# An antibody against a proline-rich loop and its neighboring strands

An isoleucine set among prolines marked the binding site on the target, a DUF5666 domain-containing protein from Streptomyces. The binder was an antibody Fv. All structures and binding effects here were predicted by a model, and none was measured.

Target sequence: MSEYGNGFACTAGAEDFTATAHRHGKGGRRVTVKGTCACRTPGYRLQLDLASPPIVPVPEELHLELAEVAPTGTVAQVITPTDVEGEFEIGDEVERVVIRNRNITVLVKEG

Starting design: VH: EVQLVESGGGLVQPGGSLRLSCAASGFSFRNAYYSWVRQAPGKGLEWVSVIESNGDTHYADSVKGRFTISRHNSKNTLYLQMNSLRAEDTAVYYCARETHGRWVWGQGTTVTVSS VL: DIVMTQSPSFLSASVGDRVTITCRASQGLENNYLAWYQQKPGKAPKLLIYAAKHLASGVPSRFSGSGSGTEFTLTISSLQPEDFATYYCQQYTEDYPWTFGQGTKLEIK

Predicted complex (target, then binder):
Amino acid sequence: MSEYGNGFACTAGAEDFTATAHRHGKGGRRVTVKGTCACRTPGYRLQLDLASPPIVPVPEELHLELAEVAPTGTVAQVITPTDVEGEFEIGDEVERVVIRNRNITVLVKEG
Amino acid sequence: EVQLVESGGGLVQPGGSLRLSCAASGFSFRNAYYSWVRQAPGKGLEWVSVIESNGDTHYADSVKGRFTISRHNSKNTLYLQMNSLRAEDTAVYYCARETHGRWVWGQGTTVTVSS
Amino acid sequence: DIVMTQSPSFLSASVGDRVTITCRASQGLENNYLAWYQQKPGKAPKLLIYAAKHLASGVPSRFSGSGSGTEFTLTISSLQPEDFATYYCQQYTEDYPWTFGQGTKLEIK
């Protein structure tokens, strides 16, 4: 069962994600990270969290983790596309998003 | 702009309890780290606790078992429940919000533990 | 726990001077997760430097950080009157708890 994402229930690759930056007035820059992953069953929820520590020595990178929340109860054994989205404050220097626990890097595009 | 406002400080006797609140304004409350940091009168900074973006919590040894950090995401509010208070807990308590874009601190709320 | 020790505890200097404050960790800091803060009387701390050497947004370029492992330095290249403050280092590694140095009070002559 680990063949499906190496201990993960949902597959994830760099091609499955986009990262788009934008500004809000004179406020900070933000990045919206969106993805669609193939999960082993319906009922999974996916979540993007800031990795620990929140600021890494490479200021051009925003580091995240992709968390899986398993369904409760009995579910069908059907491969199910599952969406995830998160929005994060970033400094001006951020050029890429790293999903650390999946070893994925996604370039930031300006919206 | 993100702002943090602490409240709930006051005078309490040893062994008592207080609950501090930190109201956050601005974007994306959940997608940040939140810390409590305290400063005793005339002394340096002491980290107290953090709640991570994913909800995991950590504590300084001096408060572990007595203090509980928590948050209510829909109310944009961070909390510190302080039980079994001691004289050495007397301090200004700051909340802080950490994101890649900025680290923001509140102005602090004062807790005095005295007979 | 990782103990952070600053030196000196107190420093008096003139406008225009180069000032150096050091911070020593009781063990090597993974990935140099070290921050420097400035705190003026009656105010909350302000982040100056993160990850040992990276200047925080809006911080004047006269501030710089250096060091790795167990030894870290904050430098003010040309001291200004507004730099009167207490300075703290903090480690924020994955090895909780996070800890601060005891502080360095900088007075301007």

Numbering ran sequentially along each chain. Binder residues are labeled heavy or light, and all others belong to the target.

## The strands around D49 and E87

The first mutant changed heavy F to Y at position 27, N to R at 31 and N to P at 54. The old residues had touched, respectively, target R30 and E87, E87 and F88, and D49. In predicted binding, this was a large step backward from the starting design. No reliable pose emerged, leaving the cause unclear.

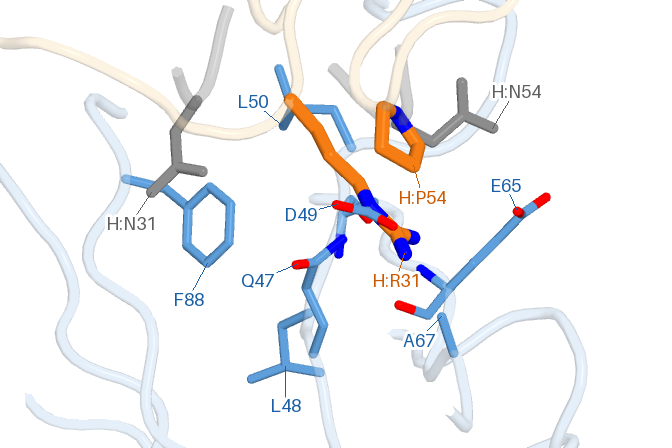
Heavy N to R at 31 and N to P at 54, overlaid on the earlier pose near target D49 and F88, with old side chains gray, new ones orange and target residues blue. Each close-up shows one of several predicted models, with close polar atoms joined by dashes; the text goes by what most predictions agree on, which may be fewer bonds.

The next mutant combined heavy N to R at position 31, T to N at 99 and W to Y at 103. Heavy N31 had hydrogen-bonded to the E87 backbone, heavy T99 to E89, and heavy W103 had lain against I55. The binder was expected to bind far less tightly. Heavy R31 reached D49 and the L48 backbone, while backbone bonds to E87 disappeared. The long arginine may have pulled its loop away from that strand.

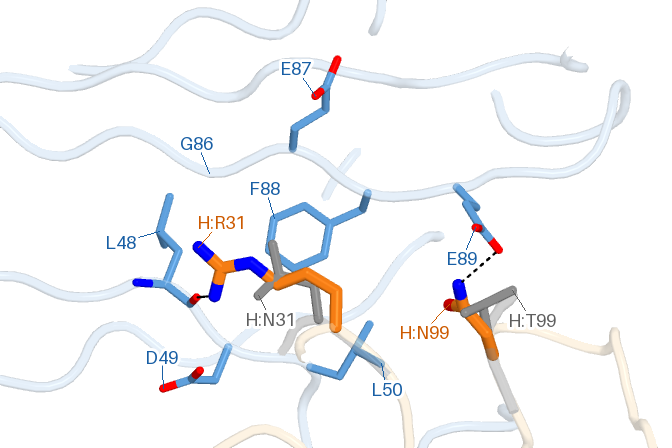
Heavy N to R at 31 and T to N at 99, with target D49, E87 and E89.

Another mutant changed heavy N to T at position 31, G to N at 101 and R to K at 102. Heavy N31 had held E87 and F88, while the other two grazed E89. This was a better predicted binder and became the working design. Heavy T31 kept the old contacts, and heavy N101 settled against I90 and G91. Added surface may have helped, though no replacement could be credited alone.

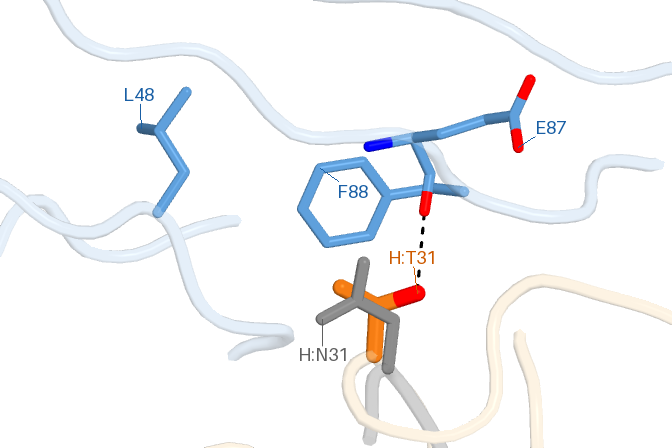
Heavy N to T at 31, with target L48, E87 and F88.

Heavy S to T at position 53 came with heavy E to P at 98 and light E to V at 94. Heavy S53 had bonded to D49 and the L50 backbone, heavy E98 had brushed L50 and P54, and light E94 had touched P53. The mutant was a much weaker predicted hit, with no dependable pose. Crowding by threonine's methyl group or backbone strain from proline were possible causes.

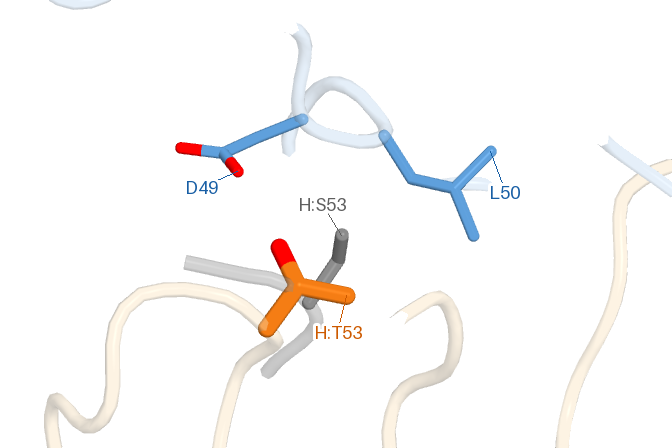
Heavy S to T at 53, with target D49 and L50.

The following replacements were heavy R to N at position 30, light Y to F at 50 and light Y to W at 92. Heavy R30 had formed a salt bridge with D49, while the tyrosines lay against I55 and P53, respectively. Predicted binding fell far below that of the working design. Light F50 retained I55, but light W92 only skimmed P53 and heavy N30 only skimmed Q47. Losing the salt bridge plausibly contributed.

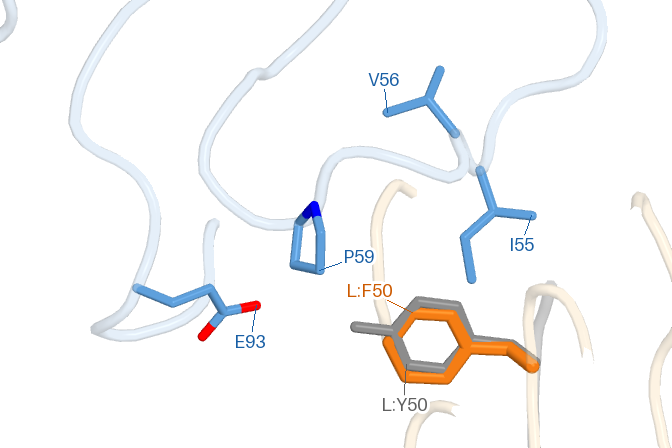
Light Y to F at 50, with target I55, V56, P59 and E93.

## The proline-rich loop and its acidic flanks

Heavy D to N at position 56 was paired with light W to R at 98. The aspartate had no steady contact, and the tryptophan had grazed P54. The binder was expected to bind more tightly, and both replacements were carried forward. Neither new residue made substantial contact, although heavy N101 now touched I55. Direct contacts explained little, but a more positive binder may have suited this acidic site.

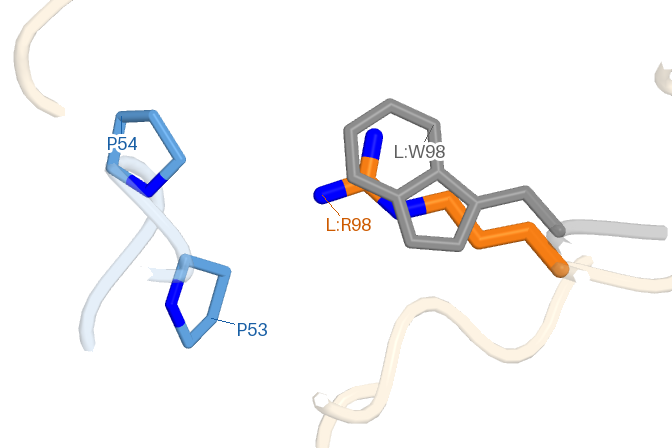
Light W to R at 98, with target P53 and P54.

The next mutant changed heavy E to G at position 52, S to D at 53 and K to E at 102. Heavy E52 had brushed S52, heavy S53 had bonded to D49, and heavy K102 had by now paired with E89. It was a far worse predicted binder than the working design. Heavy G52 made no lasting contact, and the new carboxylates sat close to D49 and E89, where they probably met repulsion.

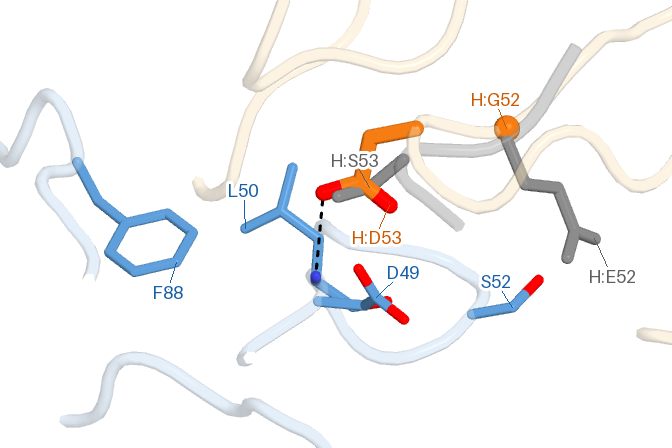
Heavy S to D at 53 and E to G at 52, with target D49, L50 and S52.

Heavy S to R at position 53 was combined with heavy H to K at 100 and light E to L at 94. Heavy S53 had held D49 and L50, heavy H100 had bonded to the P59 and E61 backbones, and light E94 had paired with target R100. This mutant was a much weaker predicted hit, and it could not be placed with confidence. Positive charge alone apparently could not substitute for a close fit.

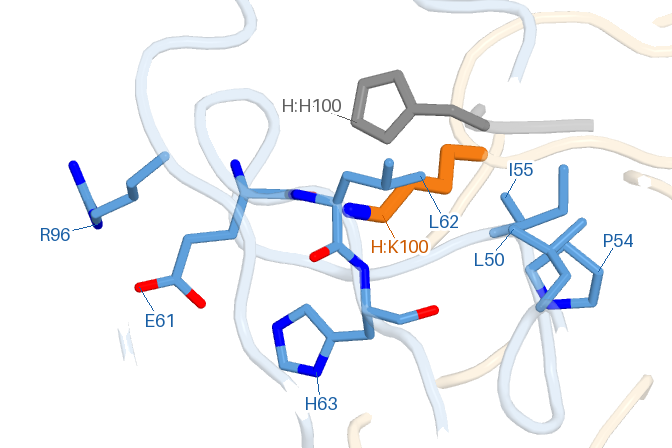
Heavy H to K at 100, overlaid on the earlier pose near target E61 and L62.

Another mutant changed heavy R to L at position 30, E to Y at 98 and N to D at 101. Heavy R30 had paired with D49, heavy E98 had touched P54, and heavy N101 had bonded to the P54 and V56 backbones. In predicted binding, this was a large step backward. Heavy L30 now met target R30 and E89, heavy Y98 only grazed L50 and P54, and heavy D101 lay against E89 and I90. The binder seemed to have shifted as those anchors were lost.

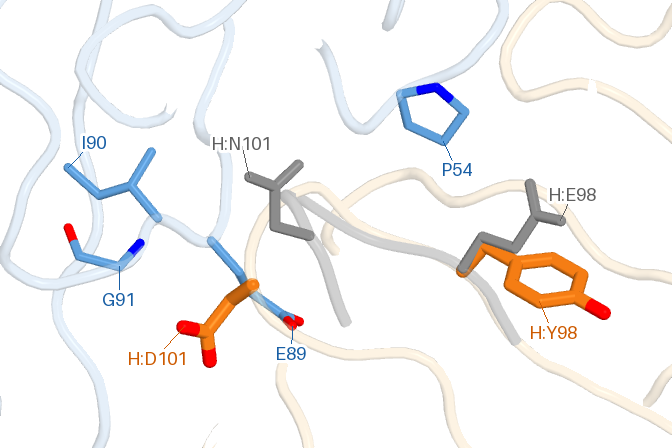
Heavy N to D at 101 and E to Y at 98, with the old binder overlaid on the new pose near target P54 and E89.

## The surfaces around L50, F88 and P57

Heavy S to L at position 28 came with heavy Y to F at 33 and W to I at 103. The serine had skimmed E87 through E89, the tyrosine had bonded to the backbone from L50 through S52, and the tryptophan had touched I55. The binder was expected to bind more tightly, and this became the working design. Heavy L28 nestled against target R30, E87, F88 and E89. Heavy F33 still covered L50, S52 and P54, while heavy I103 left I55. The leucine's packing may have outweighed the lost contacts.

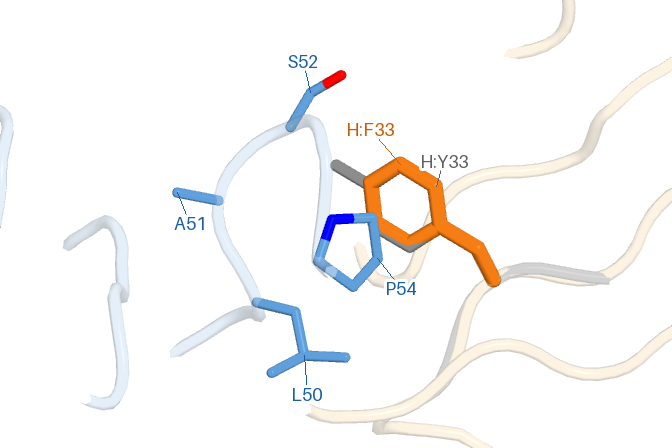
Heavy Y to F at 33, with target L50, A51, S52 and P54.

The next mutant restored heavy position 31, from T to N, and changed heavy H to Y at 58. Heavy T31 had held the E87 backbone and F88, whereas heavy H58 had no steady partner. It was about as good a predicted binder as the working design, which was retained. Heavy N31 made the same contacts and heavy Y58 made none, suggesting that either small polar residue served at 31.

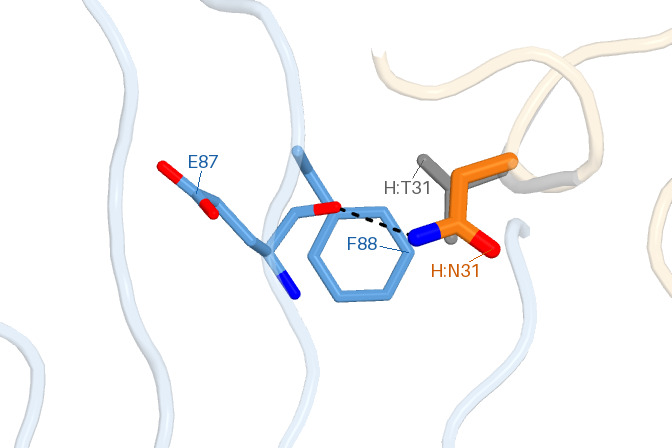
Heavy T to N at 31, with target E87 and F88.

Heavy K to V at position 102 accompanied light H to F at 54. The lysine now only brushed I55, while the histidine lay against P57 and P59 and bonded to the P57 backbone. The mutant was a comparable predicted hit and was not adopted. Heavy V102 remained peripheral, and light F54 kept the packing without the bond. A ring against the prolines seemed sufficient.

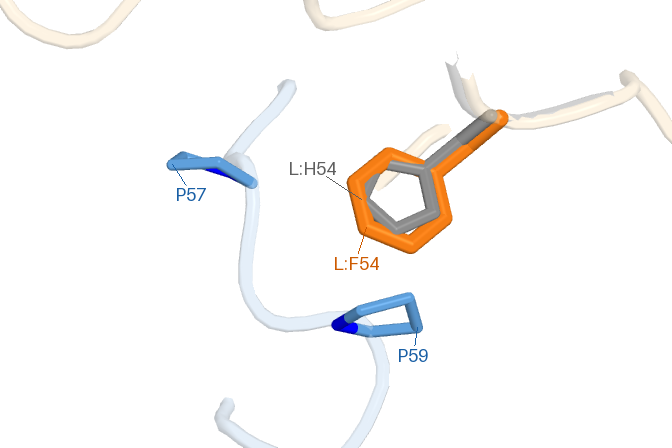
Light H to F at 54, with target P57 and P59.

## E89 and the rim of the loop

The following mutant changed heavy A to S at position 32, R to Y at 97 and N to Y at 101. Heavy A32 had grazed L50, heavy R97 had formed a salt bridge with E89, and heavy N101 had gripped P54 through V56. Predicted binding was a step down from the working design. Heavy S32 changed little, heavy Y97 hardly reached E89, and heavy Y101 moved to E89 through G91. Heavy H100 also lost its backbone bonds, so the bulkier residue may have displaced their shared loop.

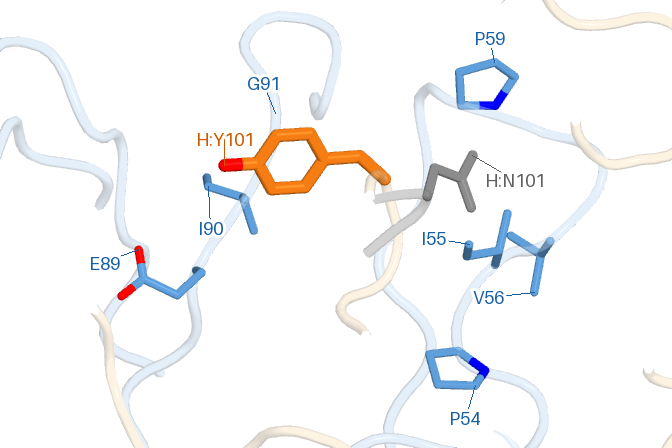
Heavy N to Y at 101, with target P54 through V56 and E89 through G91.

Heavy E to D at position 52 was paired with heavy R to V at 97. The glutamate had skimmed S52, and the arginine had paired with E89. The binder was expected to bind less tightly. Neither new residue held the target, and heavy S53 lost D49 and L50. This second setback without heavy R97 suggested that its salt bridge mattered.

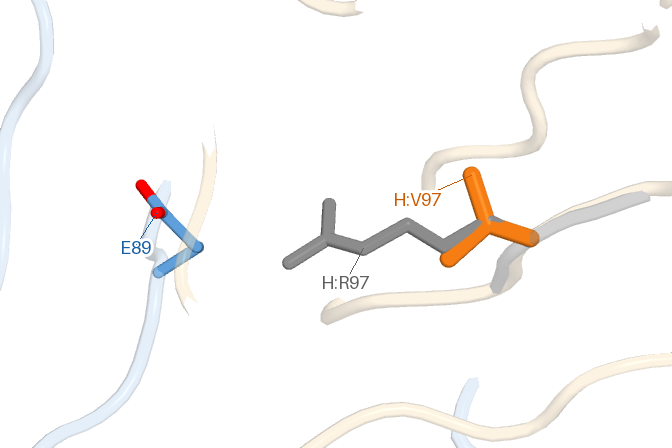
Heavy R to V at 97, with target E89.

Another mutant changed heavy F to T at position 33, N to Y at 54 and N to V at 101. Heavy F33 had covered L50, S52 and P54, heavy N54 had touched D49, and heavy N101 had held the target loop's backbone. It was a worse predicted binder than the working design. Heavy Y54 added A67, but heavy T33 kept only P54 and heavy V101 just brushed I55 and E93. The added contact probably could not offset these losses.

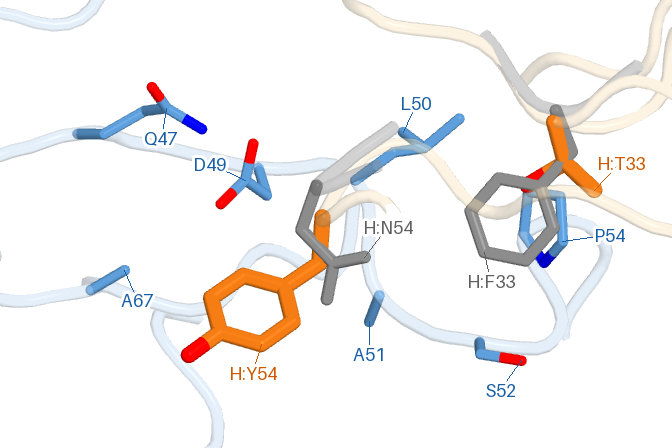
Heavy F to T at 33 and N to Y at 54, with target D49, L50, P54 and A67.

Heavy E to F at position 98 came with light Y to M at 33 and Y to R at 92. Heavy E98 had touched P54, light Y33 had met P53 and P57, and light Y92 had met P53 and I55. The mutant was a comparable predicted hit, so the working design stayed. All three new residues lay against I55, and light M33 also reached V56 and P57. That packing may have balanced the loss of tyrosine contacts with P53.

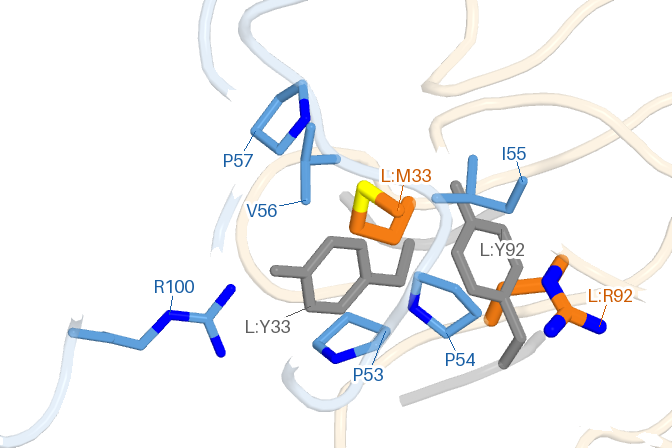
Light Y to M at 33 and Y to R at 92, with target P53 through P57.

The next replacements were heavy L to M at position 28, heavy E to P at 98 and light Y to F at 96. Heavy L28 had packed against target R30 and E87 through E89, heavy E98 had touched P54, and light Y96 had bonded to S52. In predicted binding, this was a large step backward. Heavy M28 only grazed E87, and light F96 lost S52. Heavy P98 touched P54 and I55 but may have distorted its loop, since heavy H100 and heavy N101 lost their bonds to E61 and P54.

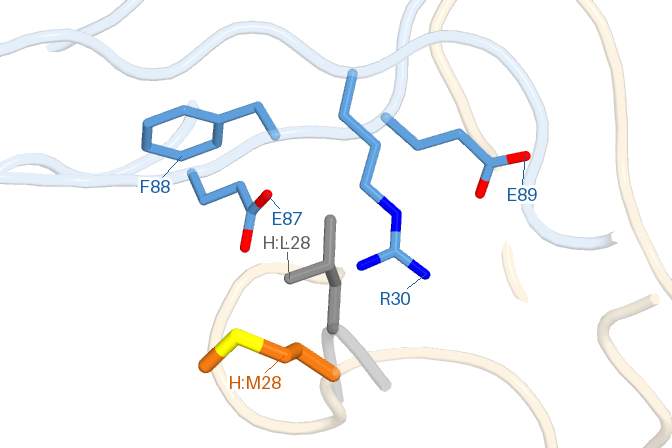
Heavy L to M at 28, with target R30, E87, F88 and E89.

## What the target favored

The best design was the working design that acquired heavy L28, F33 and I103. It also carried heavy T31, N56, N101 and K102 and light R98. It was predicted to bind far better than the start, with a confidently modelled interface.

Final design: VH: EVQLVESGGGLVQPGGSLRLSCAASGFLFRTAFYSWVRQAPGKGLEWVSVIESNGNTHYADSVKGRFTISRHNSKNTLYLQMNSLRAEDTAVYYCARETHNKIVWGQGTTVTVSS VL: DIVMTQSPSFLSASVGDRVTITCRASQGLENNYLAWYQQKPGKAPKLLIYAAKHLASGVPSRFSGSGSGTEFTLTISSLQPEDFATYYCQQYTEDYPRTFGQGTKLEIK

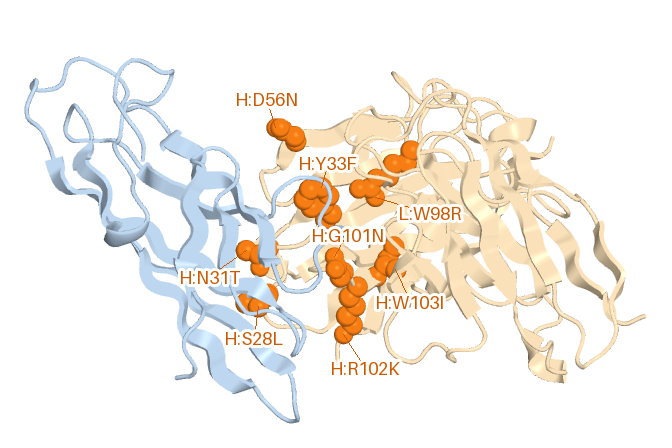
The final complex, with the target pale blue, the binder pale orange and side chains differing from the start as orange spheres.

Because replacements came in groups, preferences at single positions remained inferences. The predictions favored arginines at heavy 30 and 97, paired with target D49 and E89. They favored small polar residues at the strand edges: serine at heavy 53 for D49 and L50, and threonine or asparagine at heavy 31 for E87. Heavy H100 and heavy N101 suited the exposed backbone along and just beyond the proline-rich loop.

For packing, the predictions favored leucine at heavy 28 against F88 and its neighbors, and an aromatic ring at heavy 33 over L50 and P54. Light 33, 54 and 92 accepted some alternatives that kept the target loop covered. The changes to avoid, on these predictions, were new acidic residues beside D49 or E89, arginine at heavy 31, larger residues at heavy 53, proline at heavy 98 and removal of either arginine anchor.